# Mutating a nanobody against a four-helix bundle copper-binding protein

## The starting design

The starting design was a nanobody (VHH) modelled against the helices of a four-helix bundle copper-binding protein from Moraxellaceae. Every structure here, and every gain, loss or lack of change, is a computed estimate rather than a measurement.

Target sequence: MMTNLSDCAKACIECSTACTTCAYTCLKEDVQMMRQCIQNCLECSELCKLCAAFDQHQSALRPDLCALCASACERCYVECSQHQHEHCQICTQACQQCAQACRKMAA

Starting nanobody: QVQLQESGGGLVQPGGSLRLSCAASGSISSFDELGWYRQPPGKQREWVATIDSDDRPFYADSVKGRFAISRDNAKNTVYLQMNDLKPEDTAVYYCNAADKKPGSWGQGTQVTVSS

Predicted complex (target, then binder):
């Protein structure tokens, strides 16, 4: 099952990892300045985990869930791209790739 | 490294049209994704449209049927044709490239839809 992950599921797993790392690393920064990034990263991480799981189950809900996941990834990378920290830059790239893959799955 | 510059914004009446351009300083033919984003007054920046390397366009629900994204690899330019503009389309519009390196945002181009 895991060897047959879709592009969307693979991107979601990578994005979830990057977003979780980014959110907790942001706690070492100015938390008031990073608050939106932390919130978006945590939300994106949760939705990406669920999206990958439903893809593995071949759920009929995949298109709707991937559309929501893409929206969360877009919100996340738009916010993270405005910060120069390395962990934000890594998260931005992962979220852009995930949003692209999820939009293709949802289409 | 690749620098992007938006242009074509302005003041238009509701129902009007504008065409935005995003000129790149280098080749865009190898980019996985190119896109337009906007930031309405007092709100977070939001996704509008993207075009992938196969020239497949994707749109936010709020602009489907009204906006069209395209690209010209020979001119290293991405376009956003905006038709039937509404006051809620008022925003600063930005383009961004889906490169494996984190993208930076330009200054954007202001679009104002007002009677």
């Amino acid at each position: 099952m895991m060897t047959n992950l879709s592009d969307c599921a693979k991107a979601c797993i990578e994005c979830s990892t990057a977003c979780t790392t980014c959110a907790y690393t942001c706690l070492k920064e100015d938390v008031q300045m990073m608050r939106q990034c932390i919130q978006n990263c945590l939300e994106c991480s949760e939705l990406c985990k669920l999206c990958a799981a439903f893809d593995q189950h071949q759920s009929a809900l995949r298109p709707d869930l991937c559309a929501l996941c893409a929206s969360a990834c877009e919100r996340c990378y738009v916010e993270c791209s405005q910060h120069q920290h390395e962990h934000c830059q890594i998260c931005t790239q992962a979220c852009q790739q995930c949003a692209q893959a999820c939009r293709k799955m949802a289409a | 490294q690749v620098q992007l510059q938006e242009s074509g914004g302005g003041l238009v009446q509701p129902g009007g049209s504008l065409r935005l351009s995003c000129a790149a300083s280098g080749s865009i033919s190898s980019f996985d994704e190119l896109g337009w984003y906007r930031q309405p007054p007092g709100k977070q920046r939001e996704w509008v449209a993207t075009i992938d390397s196969d020239d497949r366009p994707f749109y936010a629900d709020s602009v489907k049927g009204r906006f069209a994204i395209s690209r010209d690899n020979a001119k290293n330019t991405v376009y956003l044709q905006m038709n039937d503009l509404k006051p809620e389309d008022t925003a600063v519009y930005y383009c961004n490239a889906a490169d494996k390196k984190p993208g930076s945002w330009g200054q954007g181009t202001q679009v104002t839809v007002s009677s």

Residues are numbered sequentially along each chain, without an antibody numbering scheme.

The nanobody used both its framework and its CDR loops. Framework residues Tyr37, Arg45, Trp47 and Trp105 lay against the target's Glu74, Tyr77, Val78 and Ser81, while Gln44 reached target Gln36. In CDR1 and CDR2, Glu33 and Asp52 formed salt bridges with the target's Arg103 and Lys104, respectively, and Phe58 rested on both basic side chains. CDR3 met target Gln89 and Gln93.

Each variant was made from the best design so far and compared with it.

## D52N

The CDR2 mutation D52N was predicted to be harmful. Asp52 had leaned on target Lys104 and paired with its charge. Asparagine has a similar shape but is neutral, so the missing salt bridge was the likely cause, although the variant could not be placed reliably on the target.

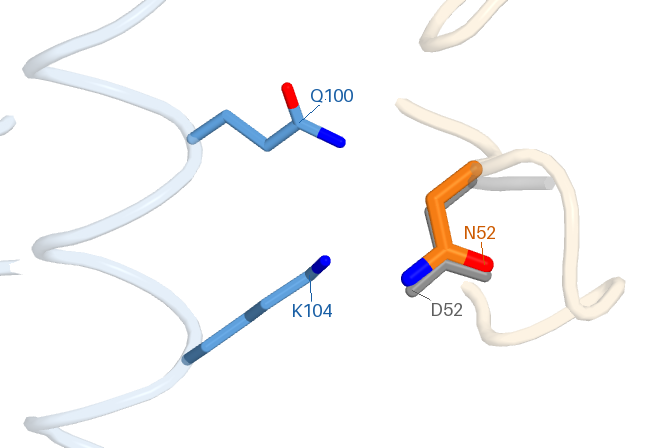
D52N is overlaid on the earlier pose near Gln100 and Lys104, with the old side chain gray, the new one orange and target residues blue. Throughout, dashed lines are the polar contacts of just the one model drawn; the text counts only contacts that most of the models share.

## D52H

With D52H, computed binding went down. Histidine is bulkier than aspartate and offers no negative charge to target Lys104. The binding geometry was uncertain, but the result again suggested that this site needed an acid.

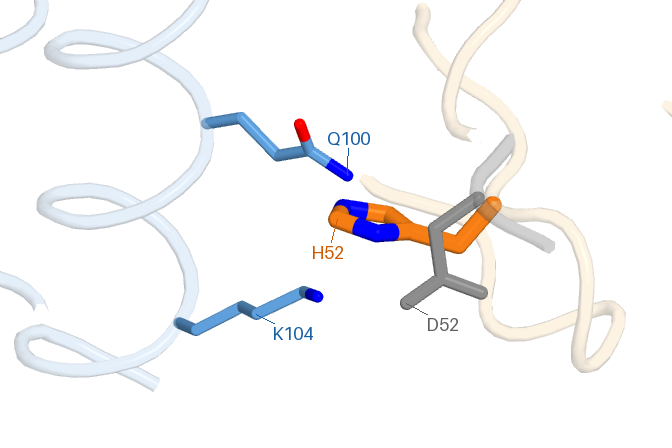
D52H is overlaid on the earlier pose beside target Gln100 and Lys104.

## D32T, F58R and K101D

The predicted effect of D32T, F58R and K101D, one in each CDR, was negative. Asp32 had hydrogen-bonded to target Gln100 through a backbone group, and Lys101 had only grazed target Gln93. Replacing Phe58 with arginine would put a positive charge against the target's Arg103 and Lys104. Repulsion was plausible, but no dependable model emerged and the three effects could not be separated.

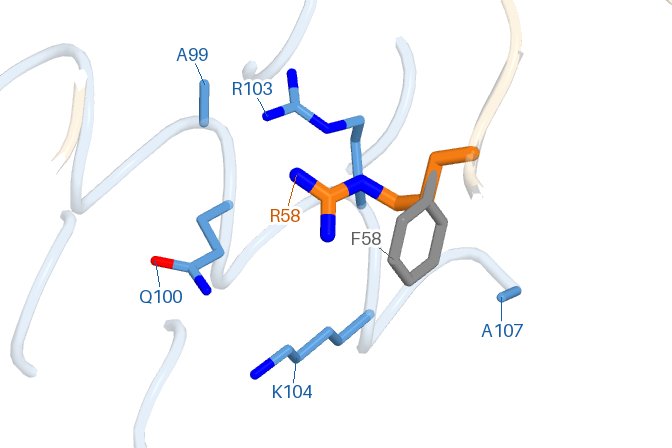
F58R is overlaid on the earlier pose near target Gln100, Arg103, Lys104 and Ala107.

## R56K

R56K, in CDR2, was predicted to be harmless, with no clear benefit. Arg56 had sat near the like charge of target Lys104, whereas lysine, also positive, made no lasting contact. The binder's Glu33 gained a hydrogen bond to target Gln96 and its Ala98 met target Tyr77, yet these shifts did not add up to an improvement. Arg56 stayed.

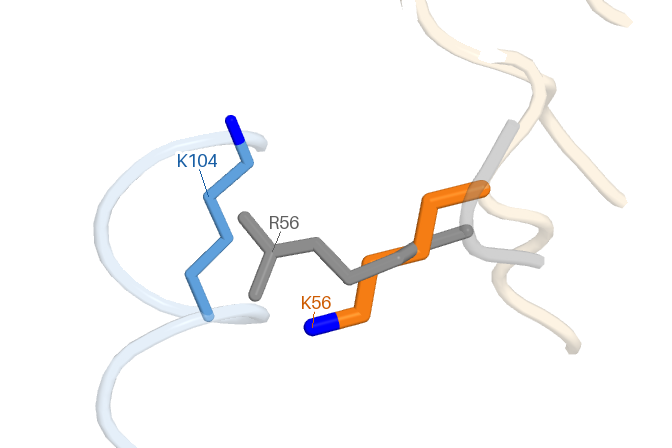
R56K is shown with target Lys104.

## D52R, R56D and F58W

Together, the CDR2 mutations D52R, R56D and F58W were predicted to destabilize the complex. Asp56 removed a positive charge near target Lys104, but Arg52 introduced one in place of the salt bridge. Tryptophan also enlarged the ring that had lain on target Arg103 and Lys104. The charge reversal at 52 was a reasonable suspect, though the pose was too uncertain to confirm it.

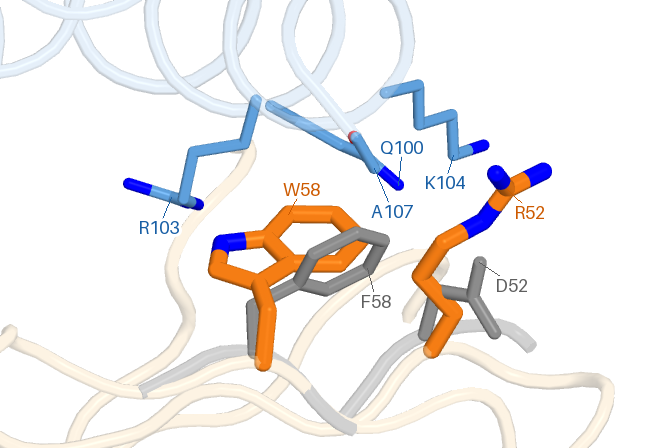
F58W and D52R are overlaid on the earlier pose by target Gln100, Arg103, Lys104 and Ala107.

## E33R and K101F

Computed binding fell with E33R in CDR1 and K101F in CDR3. Glu33 had rested on target Gln100 and paired with target Arg103, while Lys101 had been peripheral. Arginine at 33 probably turned attraction into repulsion, but no reliable pose was found and the phenylalanine may have contributed.

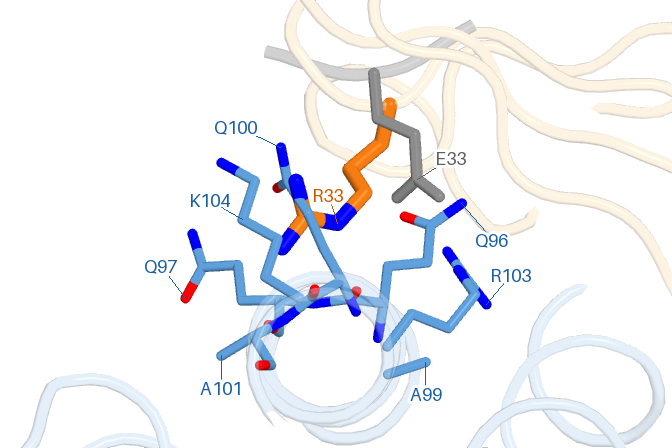
E33R is overlaid on the earlier pose among target Gln96, Gln100, Arg103 and Lys104.

## P102S

P102S, in CDR3, was predicted to be helpful and became the best design so far. Pro102 had pressed against target Gln89, whereas Ser102 made a backbone hydrogen bond to target Gln93. The binder's Lys100 also settled against target Gln97, while its Gln44 lost packing on target Gln36. Removing proline frees a backbone NH and loosens the chain, which may have let the loop fit these glutamines better.

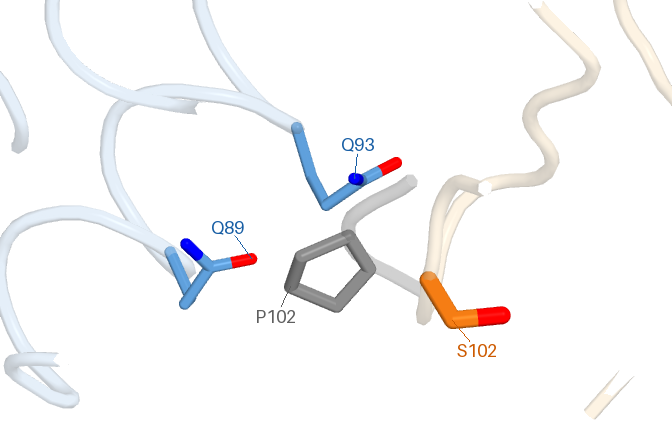
P102S is shown with target Gln89 and Gln93.

## T50D and K101L

T50D in CDR2 with K101L in CDR3 was predicted to be very harmful. In the Ser102 design, Thr50 hydrogen-bonded to target Arg103, and Lys101 still only brushed target Gln93. Aspartate might seem a good partner for arginine, but the target's acidic Glu74 was also nearby and could have repelled it. With two mutations and no trustworthy pose, this remained conjecture.

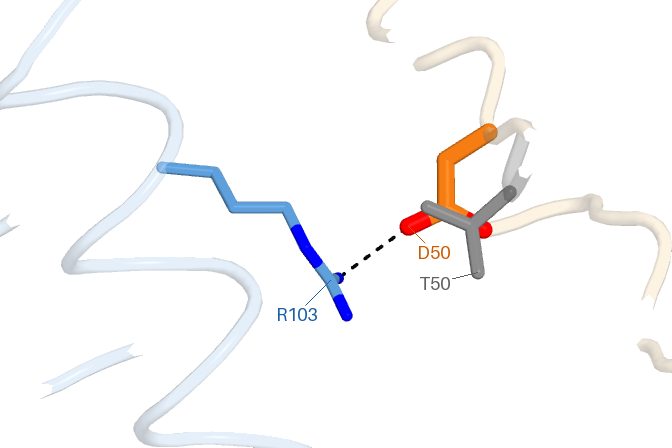
T50D is shown with target Arg103.

## D99T, K101S and G103T

The CDR3 mutations D99T, K101S and G103T were predicted to stabilize the complex, and all were carried forward. Positions 99 and 101 lost their charges and stayed at the fringe of the target's glutamines. Gly103 had hardly reached target Gln93, but threonine supplied a small branched side chain that lay against target Tyr77.

The binder's Asn96 also moved its hydrogen bond from target Gln96 to Tyr77 and packed against that ring, while binder Tyr37 gave up its own hydrogen bond there. A closer fit around Tyr77 may explain the gain, though no single mutation could be credited.

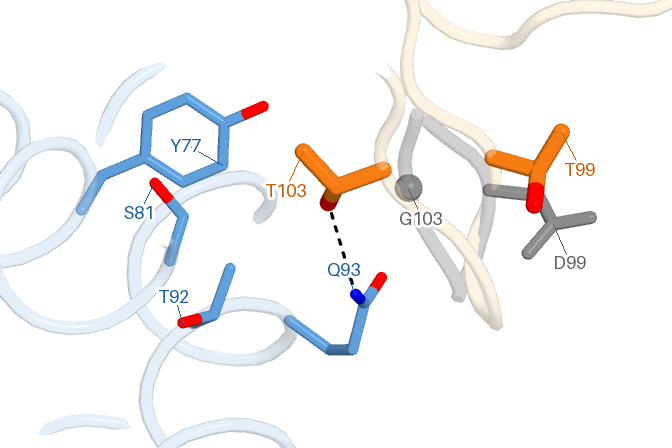
G103T and D99T are shown with target Tyr77, Ser81, Thr92 and Gln93.

## T50S and N96I

Computed binding dropped sharply with T50S in CDR2 and N96I in CDR3. Serine lost threonine's hydrogen bond to target Arg103. Isoleucine still lay against target Tyr77, but its nonpolar side chain could not replace asparagine's hydrogen bond. Binder Tyr37 regained its bond to Tyr77, while binder Gln44 left target Gln36. The lost polar contacts may have mattered, in unknown proportions.

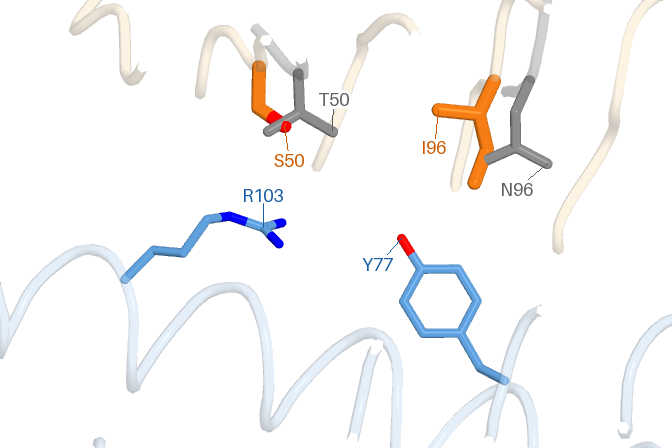
N96I and T50S are shown with target Tyr77 and Arg103.

## T50R

On its own, T50R had a negative predicted effect. Arginine formed a salt bridge with target Glu74, but replaced the hydrogen bond to target Arg103 with a close approach of like charges. The binder's Glu33 also lost both its salt bridge to Arg103 and its hydrogen bond to target Gln96. These costs apparently outweighed the new ion pair.

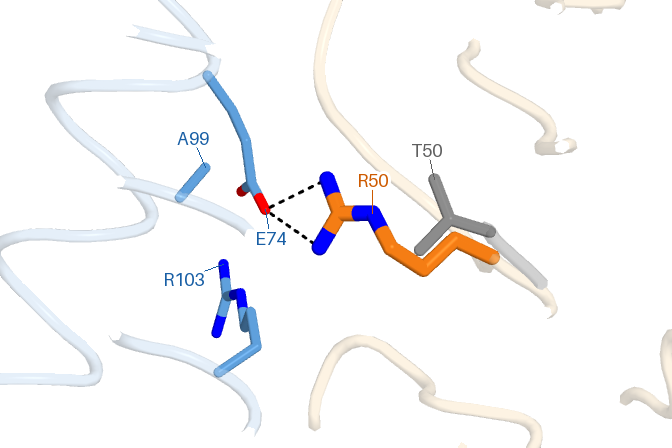
T50R is shown with target Glu74, Ala99 and Arg103.

## R56E, F58E and S102Q

Combining R56E and F58E in CDR2 with S102Q in CDR3 was predicted to be harmful. Glu56 found no stable partner, and position 102 only skimmed target Gln93 before and after. Glu58 scarcely reached the target's Arg103 and Lys104, despite its complementary charge. The phenylalanine ring, which can lie along the hydrocarbon portions of such side chains, was probably the main loss.

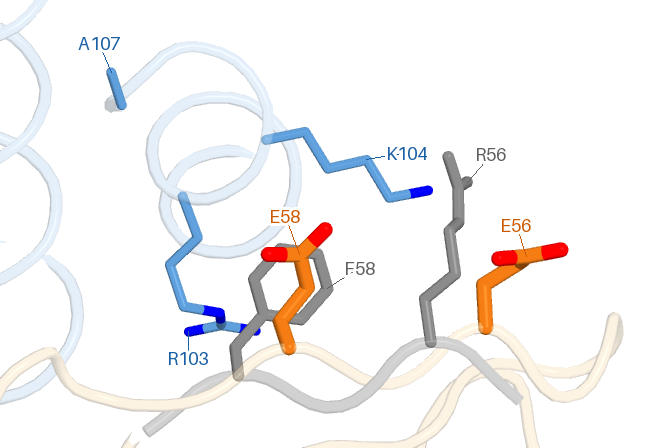
F58E and R56E are shown with target Arg103, Lys104 and Ala107.

## T50K and R56D

With T50K and R56D in CDR2, computed binding went up, giving a new best design so far. Like arginine, Lys50 traded threonine's hydrogen bond for a salt bridge to target Glu74, sat near target Arg103, and came with the loss of binder Glu33's salt bridge. This time, however, Glu33's hydrogen bond to target Gln96 survived.

Asp56 made no persistent contact but removed the like charge beside target Lys104. The slimmer lysine, the more negative loop or both could have helped, since neither mutation was tested alone.

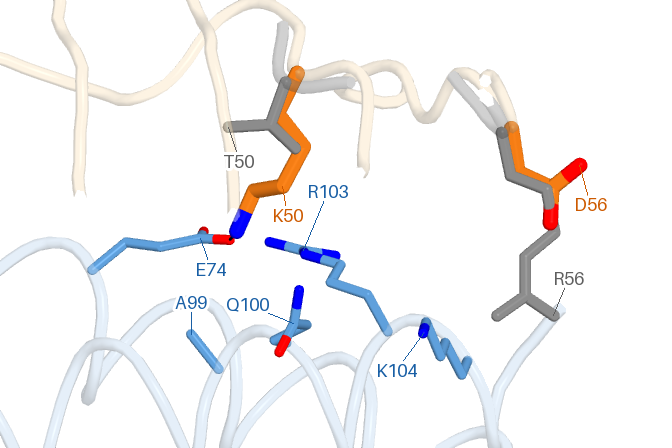
T50K and R56D are shown with target Glu74, Gln100, Arg103 and Lys104.

## D32L and F58L

D32L in CDR1 and F58L in CDR2 were predicted to destabilize the complex severely, and the variant could not be positioned with confidence. Leucine at 32 put a nonpolar group by the backbone hydrogen bond to target Gln100. At 58 it removed the flat ring from target Arg103 and Lys104. Hydrophobicity alone may not suffice there, although either mutation could have been responsible.

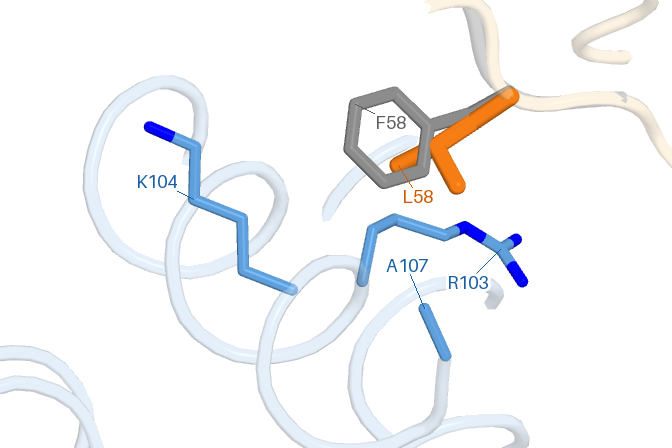
F58L is overlaid on the earlier pose by target Arg103, Lys104 and Ala107.

## D52Y

The predicted effect of D52Y was strongly negative. Tyrosine packed against target Gln100 and Lys104 but gave up aspartate's salt bridge, and the binder's Asp32 and Glu33 lost contacts with Gln100. Binder Asp54 paired with Lys104 instead, without rescuing the variant. This suggested that a small acid was needed at position 52 specifically.

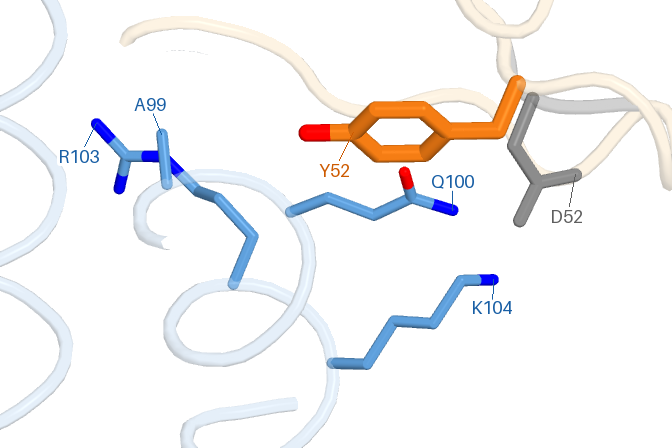
D52Y is shown with target Ala99, Gln100, Arg103 and Lys104.

## N96I and T103L

In CDR3, N96I with T103L was predicted to be highly harmful. Leu103 reached target Thr92 and Gln96 as well as Tyr77, but Ile96 again lacked the hydrogen bond to Tyr77. Binder Tyr37 bonded to that tyrosine instead, and binder Trp105 lost its packing on it. Both Ile96 variants fared much worse, which pointed toward the loss of asparagine, though crowding by leucine was also possible.

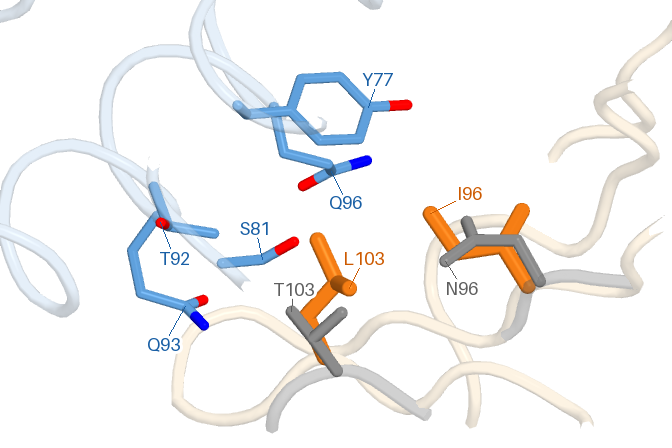
T103L and N96I are shown with target Tyr77, Ser81, Thr92, Gln93 and Gln96.

## D32E, D52Y and N96Y

Computed binding went down steeply with D32E, D52Y and N96Y, one in each CDR, and no credible pose remained. Glu32 lengthened the residue bonded to target Gln100, Tyr52 removed the acid facing target Lys104, and Tyr96 put a bulky ring where asparagine had fitted against target Tyr77. D52Y alone had been very harmful in the predictions, so little could be learned about the other two.

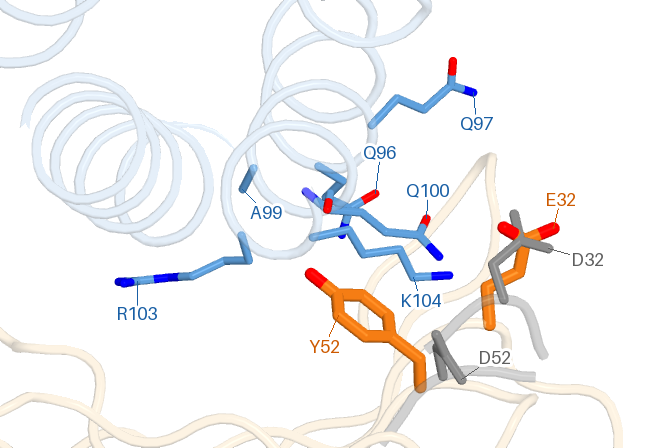
D52Y and D32E are overlaid on the earlier pose near target Gln96, Gln100, Arg103 and Lys104.

## The best design overall

The best design carried T50K, R56D, D99T, K101S, P102S and G103T. Its predicted binding was far better than that of the start, and its interface was modelled with moderate confidence.

Final nanobody: QVQLQESGGGLVQPGGSLRLSCAASGSISSFDELGWYRQPPGKQREWVAKIDSDDDPFYADSVKGRFAISRDNAKNTVYLQMNDLKPEDTAVYYCNAATKSSTSWGQGTQVTVSS

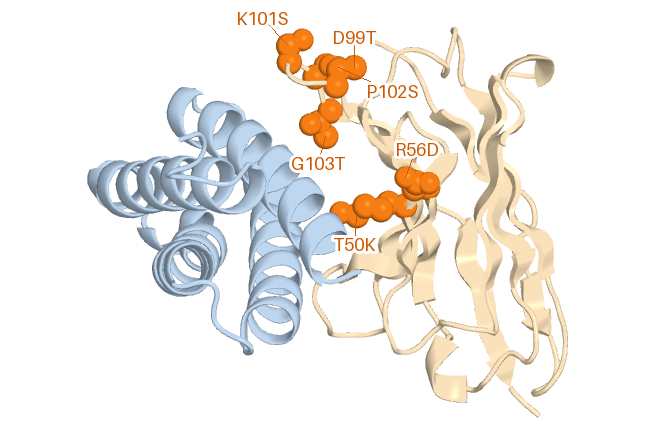
The final complex shows the target in pale blue, the binder in pale orange and side chains that differ from the start as orange spheres.

## What this target wants from a binder

At the target's basic patch, the predictions most clearly favored aspartate at binder position 52, paired with Lys104. They also supported keeping Phe58 over target Arg103 and Lys104, and Asp32 and Glu33 by target Gln100, although these positions were only changed in combinations. Lysine at 50, facing target Glu74, was favored together with aspartate at 56.

Around target Tyr77, the predictions favored a compact hydrogen-bonding residue, Asn96, and modest packing from Thr103, in a CDR3 with serine in place of Pro102 and small neutral residues at 99 and 101. The framework's aromatic Tyr37, Trp47 and Trp105, along with Arg45 and Gln44, supplied the rest of the main contacts and were never varied.

The predictions argued against losing the acid at 52, placing arginine alone at 50 and, less directly, reversing the charge at 33, removing the phenylalanine at 58 or trading Asn96's hydrogen bond for bulk. An added salt bridge or broader packing did not ensure better predicted binding when existing contacts were lost.